# Substitutions in a nanobody against a cytochrome c domain

The target was a cytochrome c domain-containing protein from an Acidobacteriota bacterium.

Target sequence: MKRVCYIFPVLMLAGGLAWSLRTRADEKPDGAALFRSKCSMCHGVDGKGFAAIKTPDFTDPKVQAAITDKEMTAIIKEGKKGTVMAPFADKLKDDEIEALVKFIRSLNSKKNEKEK

Starting nanobody, numbered sequentially rather than by an antibody scheme: QVQLQESGGGLVQAGSSLRLACAATGSTFNIVYMGWYRQAPGKQRGMVAIIFPGGFTFYADSVKGRFTISRDNAKNTVYLQMNSLKPEDTATYYCHAIGYQYTPGKVTRADYWGQGTQVTVSS

The predicted pose of the binder on its target:
Amino acid sequence: MKRVCYIFPVLMLAGGLAWSLRTRADEKPDGAALFRSKCSMCHGVDGKGFAAIKTPDFTDPKVQAAITDKEMTAIIKEGKKGTVMAPFADKLKDDEIEALVKFIRSLNSKKNEKEK
Amino acid sequence: QVQLQESGGGLVQAGSSLRLACAATGSTFNIVYMGWYRQAPGKQRGMVAIIFPGGFTFYADSVKGRFTISRDNAKNTVYLQMNSLKPEDTATYYCHAIGYQYTPGKVTRADYWGQGTQVTVSS
């Protein structure tokens, strides 16, 4: 029971642990990674879709303007009848769906225009 | 960067079978989809069949149940098995591929087309 000299090594290790806990407590879902893994087979990794299977071009501002965030969320959750778009409500959490919607919005080619 | 070479076309009688092949060469690791289109004289080019990397397939209604698309990833080759051929299947058949090029923060799409192979189905 001769451990009188160990006080300083413990203090040095504790600093690293505190730093790690602070950086990872509330990491948000990665919408780009989710889109690539769950959506890109039918929507394309570039989000431009495929005409042959009638998936939309999310880089087109007209496509982006034609759908609200609420409608997009509903399609992801419930799918779209008469299409190959399957429902994801049982496979994705609400915050993951929100991250996907934000990523899909970021594909809009007019999003980077600042002037009119 | 990607070249598509079609083969297997020809003249056959109605009810016969043909197998088309499309071999992809070059920077083929970026190809994400391959498919077959056809164009008869005086008509627009139309989709026949496409196959995605996971083996997911789509067919035109006019060929469902008669045509089968398949992919040999080791050979970077797509096949179209055409059974029960009809005179209305007469067309030039084109291989199509879509590839992606990745740069930091950007992806670029490229479309590749073969030269076409003639399929003629006589009655």

All structures and binding changes here were computed predictions, not measurements.

## 1. Tyr100 to Val

The first candidate changed Tyr100 in the nanobody's CDR3 to Val. The tyrosine lay against target Val45 and hydrogen-bonded to its backbone. The predicted effect was to reduce binding relative to the reference, the best design so far, which here was the starting nanobody. The candidate could not be placed reliably on the target. Valine probably lacked the reach and the hydroxyl to hold Val45.

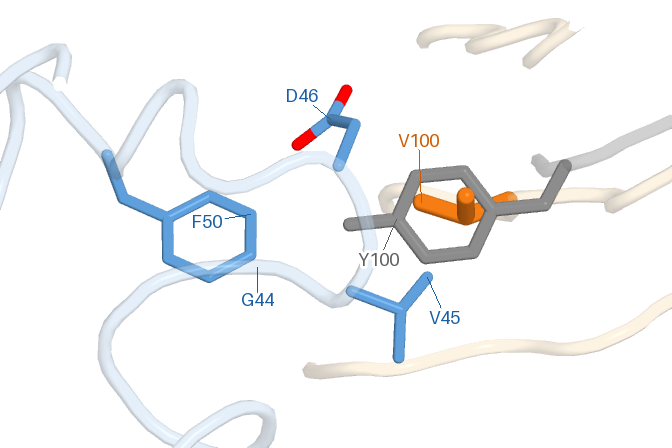
Tyr100 to Val near target Val45, with the old side chain gray, the new one orange and target residues blue. In every panel, a dashed line is a polar contact in that particular model; the text goes by what most predictions agree on, which may be fewer bonds.

## 2. Phe56 to Met, Thr103 to Ser, Arg109 to Ser

In CDR2, Phe56 touched target Met41. In CDR3, Thr103 had no steady contact, while Arg109 formed a salt bridge with target Asp46, hydrogen-bonded to the Gly49 backbone and touched Phe50. Once all three substitutions were introduced, the nanobody became a weaker predicted binder. Its position was uncertain, and no single substitution could be blamed.

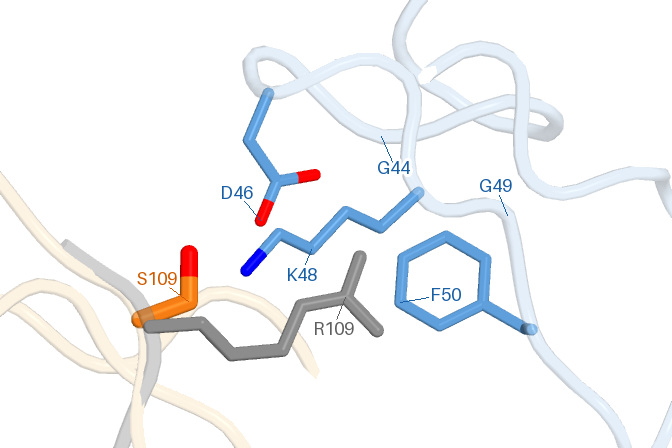
Arg109 to Ser, laid onto the earlier pose, near target Asp46, Gly49 and Phe50.

## 3. Phe58 to Met

Phe58 in CDR2 rested against target Ile53 and Val84. With Met in its place, the nanobody was expected to underperform the reference. No dependable binding geometry emerged. Methionine is also hydrophobic, so the site probably needed the broad, rigid face of a ring.

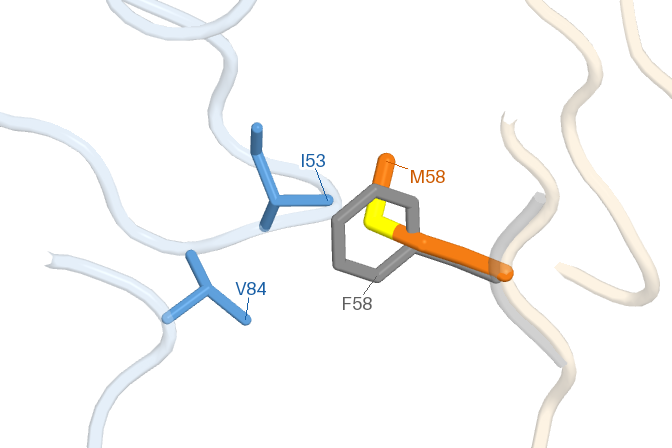
Phe58 to Met, laid onto the earlier pose, near target Ile53 and Val84.

## 4. Phe56 to Val, Tyr100 to Leu, Val107 to Leu

Phe56 touched target Met41, Tyr100 held target Val45, and Val107 in CDR3 touched target Val45 and Asp46. This candidate was a worse predicted binder than the reference and had no well-defined pose. Losing Tyr100 might have been enough, as in candidate 1, though the effects were not separated.

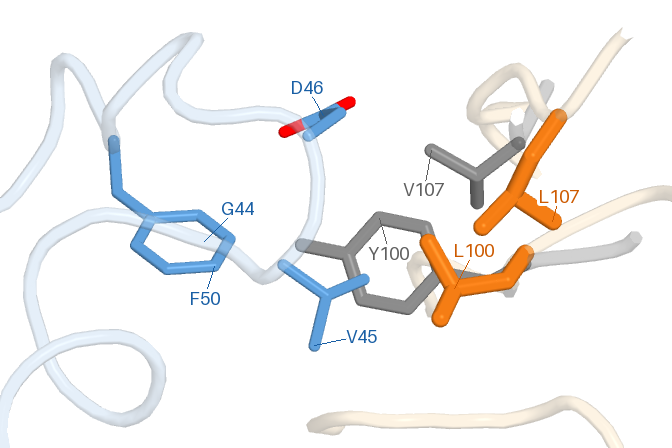
Tyr100 to Leu and Val107 to Leu, laid onto the earlier pose, near target Val45 and Asp46.

## 5. Tyr33 to Phe, Phe52 to Trp, Gly54 to Asn

Tyr33 in CDR1 touched target Phe50. In CDR2, Phe52 touched target Met41, Phe50 and Ile53, while Gly54 had no steady partner. Together the substitutions improved predicted binding, and the candidate became the reference.

Phe33 reached both Phe50 and Ile53. Trp52 hydrogen-bonded to the Met41 backbone and lay against Met41, Cys42 and Val84, and Asn54 also met Met41. Elsewhere, nanobody Tyr37 gained a hydrogen bond to the target's Ala52 backbone, nanobody Ile50 met Ile53, Phe58 traded Ile53 for Thr83, and Val107 left Asp46. Tryptophan's ring NH, which phenylalanine lacks, plausibly helped, but the credit belonged to the set.

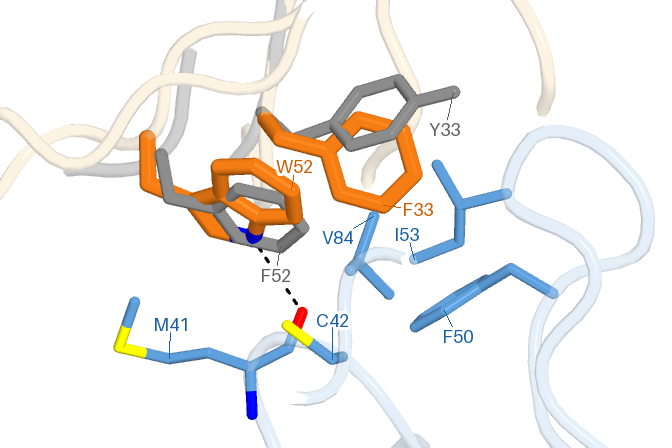
Phe52 to Trp and Tyr33 to Phe, with the old binder laid onto the new pose, near target Met41, Cys42, Phe50, Ile53 and Val84.

## 6. Phe58 to Trp

Phe58 now lay along the target loop of Gly82, Thr83 and Val84. Once Trp was introduced, the nanobody became a tighter predicted binder and the new reference. Trp58 stayed against Thr83 and Val84 and added a hydrogen bond to the Thr83 backbone. Nanobody Met47 also reached target Ile53, and His96 reached target Ala52. The indole probably suited this loop by combining a flat surface with a hydrogen-bond donor.

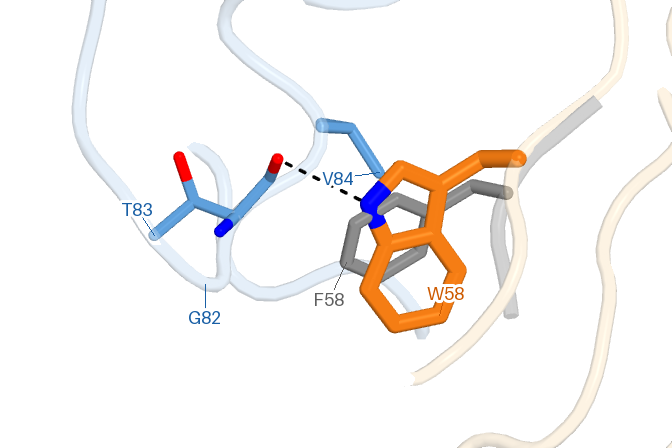
Phe58 to Trp beside target Gly82, Thr83 and Val84.

## 7. Phe56 to Met

Phe56 still touched target Met41. With Met there as the only substitution, the nanobody was predicted to fall behind the reference. Met56 kept that contact, and a few others appeared elsewhere, but Trp52 lost target Val84, Trp58 lost its hydrogen bond and Met47 lost target Ile53. The rigid phenyl ring may have helped seat the neighboring tryptophans.

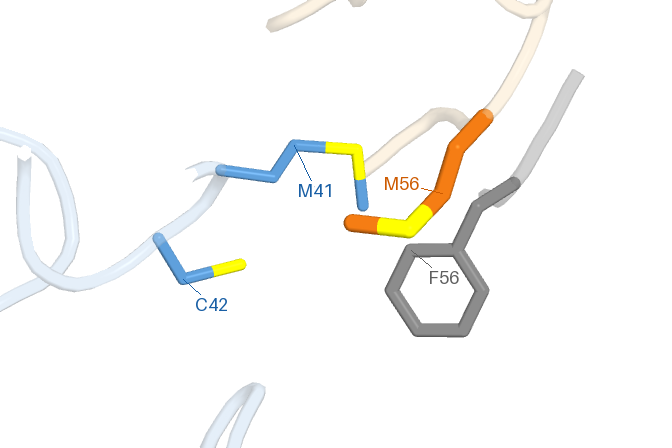
Phe56 to Met beside target Met41 and Cys42.

## 8. Phe33 to Tyr, Phe56 to His

Phe33 touched target Phe50 and Ile53, and Phe56 touched target Met41. The candidate was modelled as a worse binder than the reference. Tyr33 kept both partners, but His56 made no steady contact. Nanobody Val32 and Asn54 picked up Met41, while His96 lost target Ala52. The smaller, more polar histidine probably suited Met41 poorly, although a cost from Tyr33 was not excluded.

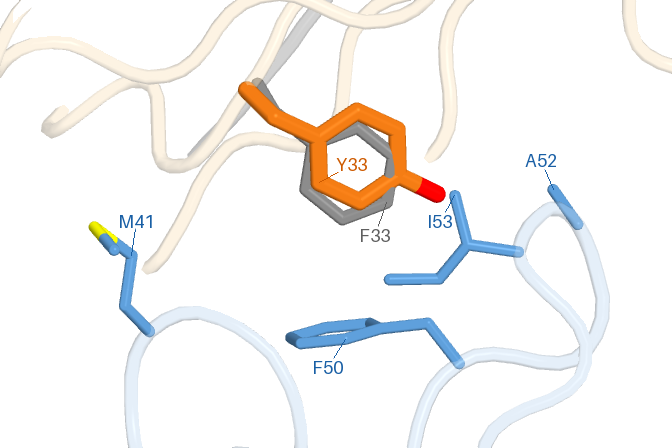
Phe33 to Tyr near target Met41, Phe50, Ala52 and Ile53.

## 9. Ile50 to Thr, Trp52 to Phe, Val107 to Ile

Ile50 in CDR2 touched target Ile53. Trp52 hydrogen-bonded to target Met41 and lay against it, Cys42 and Val84, while Val107 no longer had a steady contact. The effect was a large drop in predicted binding, with no trustworthy pose. Removing the indole's donor and placing polar threonine beside Ile53 could each have contributed.

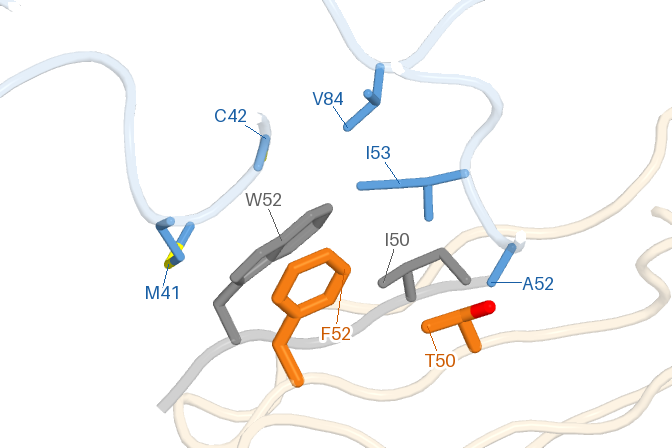
Trp52 to Phe and Ile50 to Thr near target Met41, Cys42, Ile53 and Val84.

## 10. Phe33 to Tyr, Ile50 to Thr, Tyr100 to Arg

Phe33 touched target Phe50 and Ile53, and nanobody Ile50 also touched Ile53. Tyr100 hydrogen-bonded to target Val45 and lay against it and Phe50. Once these substitutions were introduced, predicted binding became far weaker, and the placement was unreliable. All three added polarity against hydrophobic target residues, a likely shared cause.

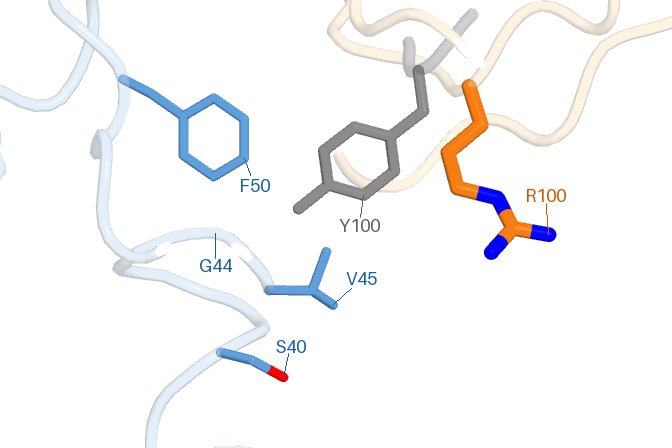
Tyr100 to Arg near target Gly44, Val45 and Phe50.

## 11. Val32 to Ile, Phe56 to Val, Arg109 to Leu

Val32 in CDR1 touched target Phe50, Phe56 touched target Met41, and Arg109 engaged target Asp46, Gly49 and Phe50. With these substitutions included, the nanobody was expected to trail the reference by a wide margin. Its pose was too uncertain to interpret. Losing Phe56 was one suspect, given candidate 7.

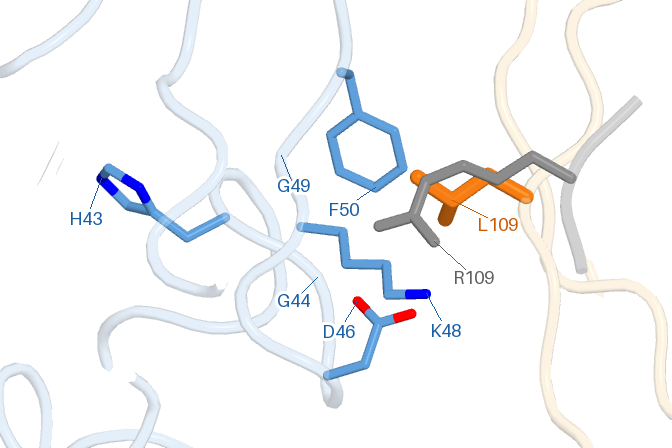
Arg109 to Leu near target Asp46, Gly49 and Phe50.

## 12. Phe33 to Leu

Phe33 bridged target Phe50 and Ile53. The Leu candidate was a worse predicted binder than the reference. Leu33 kept only Ile53, and neighboring Val32 lost Phe50 too. Engaging that target ring apparently took an aromatic side chain here, since Tyr33 had also maintained the contact.

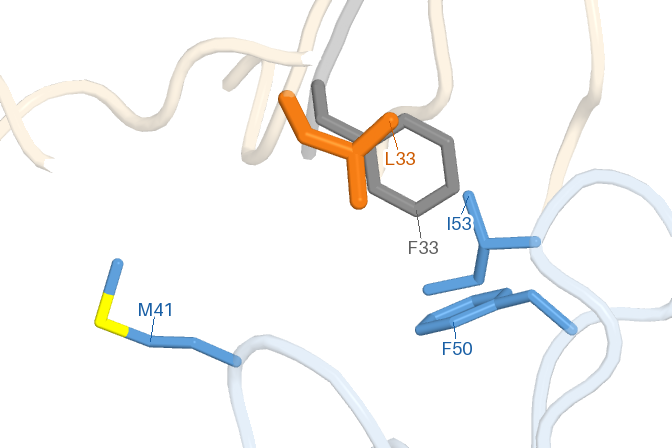
Phe33 to Leu near target Phe50 and Ile53.

## 13. Trp58 to Arg, Ile98 to Gly, Arg109 to Ala

Trp58 hydrogen-bonded to target Thr83 and covered it and Val84. Ile98 in CDR3 touched target Phe50, and Arg109 engaged target Asp46, Gly49 and Phe50. The combination sharply reduced predicted binding.

Arg58 kept the hydrogen bond and Val84 but no longer lay against Thr83. Gly98 only grazed Phe50, and Ala109 retained Phe50 alone. Nanobody Val32 shifted from Phe50 to Met41, Met47 lost Ile53, and Tyr100 gained Gly44. Thinner hydrophobic coverage was a plausible cause.

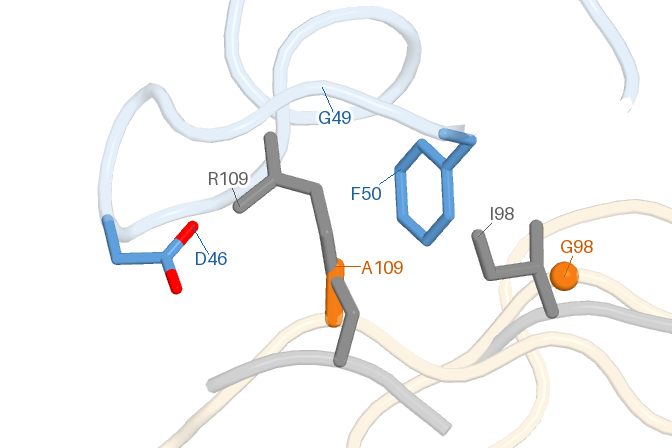
Arg109 to Ala and Ile98 to Gly, with the old binder laid onto the new pose, near target Asp46, Gly49 and Phe50.

## 14. Ile98 to Val, Arg109 to Ala

Both old residues touched target Phe50, and Arg109 also made the Asp46 salt bridge and the Gly49 hydrogen bond. Once Val98 and Ala109 were introduced, the nanobody became a tighter predicted binder and the new reference.

Both smaller side chains still touched Phe50, and the arginine's polar bonds were gone. The contacts did not explain the gain, but the salt bridge was evidently dispensable here, perhaps because it barely repaid the cost of immobilizing and dehydrating arginine. Candidate 13 had therefore probably suffered from Arg58, Gly98 or both.

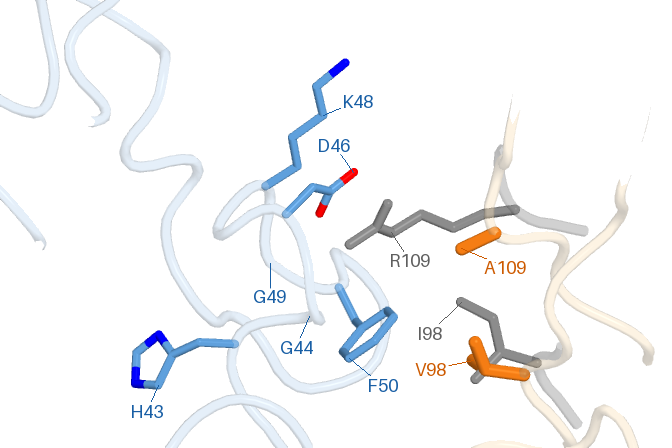
Arg109 to Ala and Ile98 to Val near target Asp46, Gly49 and Phe50.

## 15. Phe29 to Ser, Gly99 to Ala, Ala110 to Ile

Phe29 in CDR1 and Gly99 and Ala110 in CDR3 had no steady target contacts. With all three substitutions included, the nanobody was predicted to outbind the reference, and so replaced it. The new residues made no steady contacts either. An effect on loop shape was possible, but the interface offered no explanation.

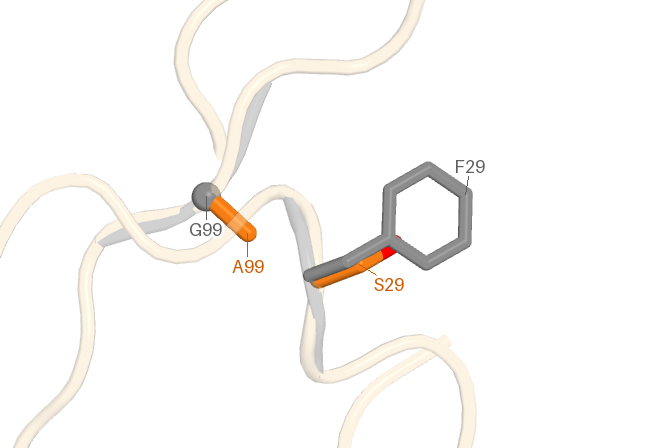
Phe29 to Ser and Gly99 to Ala, with no target residue close enough to draw.

## 16. Gln101 to Arg

Gln101 in CDR3 had no steady partner on the target. The Arg candidate was about as good a predicted binder as the reference, which was retained. Arg101 found no partner either, so the added charge probably had little to act on.

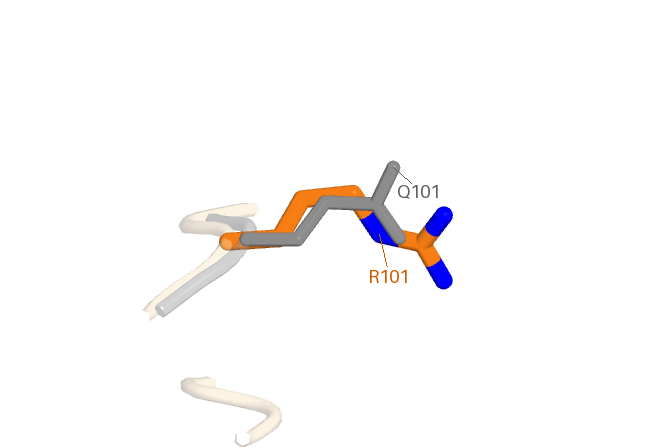
Gln101 to Arg, with no target residue close enough to draw.

## The resulting design and what the target favored

Candidate 15 was the best overall, combining its own substitutions with those of candidates 5, 6 and 14. Its interface was modelled with confidence, and its predicted binding was far better than that of the starting nanobody.

Final sequence: QVQLQESGGGLVQAGSSLRLACAATGSTSNIVFMGWYRQAPGKQRGMVAIIWPNGFTWYADSVKGRFTISRDNAKNTVYLQMNSLKPEDTATYYCHAVAYQYTPGKVTAIDYWGQGTQVTVSS

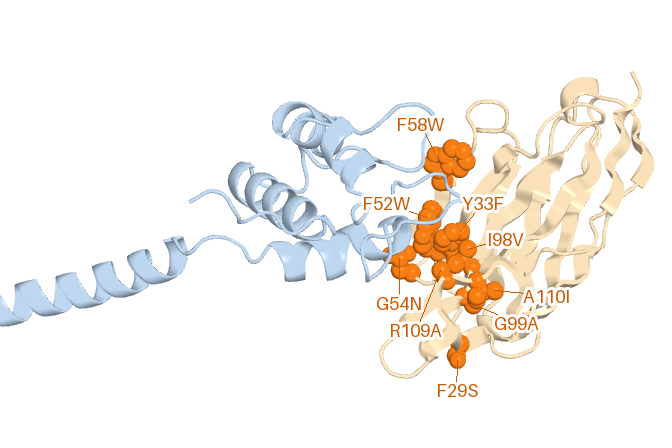
The final complex, with the target pale blue, the nanobody pale orange and the side chains that differ from the start as orange spheres.

The predictions favored aromatic side chains that covered hydrophobic target residues and, where possible, hydrogen-bonded to the target's backbone. Trp58 did both at Thr83, and Tyr100 at Val45. Trp52 did both at Met41, although it was never tested alone. Phe56 was preferred against Met41, and Phe33 against Phe50 and Ile53.

Around those rings, nanobody Val32, Val98 and Ala109 gave target Phe50 small nonpolar partners, and nanobody Met47 and Ile50 covered target Ile53. Framework Tyr37 hydrogen-bonded to the target's Ala52 backbone, with His96 alongside.

The predictions argued against replacing the rings at nanobody positions 33, 56, 58 and 100 with aliphatic side chains. Less directly, they also disfavored polar or charged replacements at 50, 56, 58 and 100, and glycine at 98. A salt bridge to target Asp46 was not required.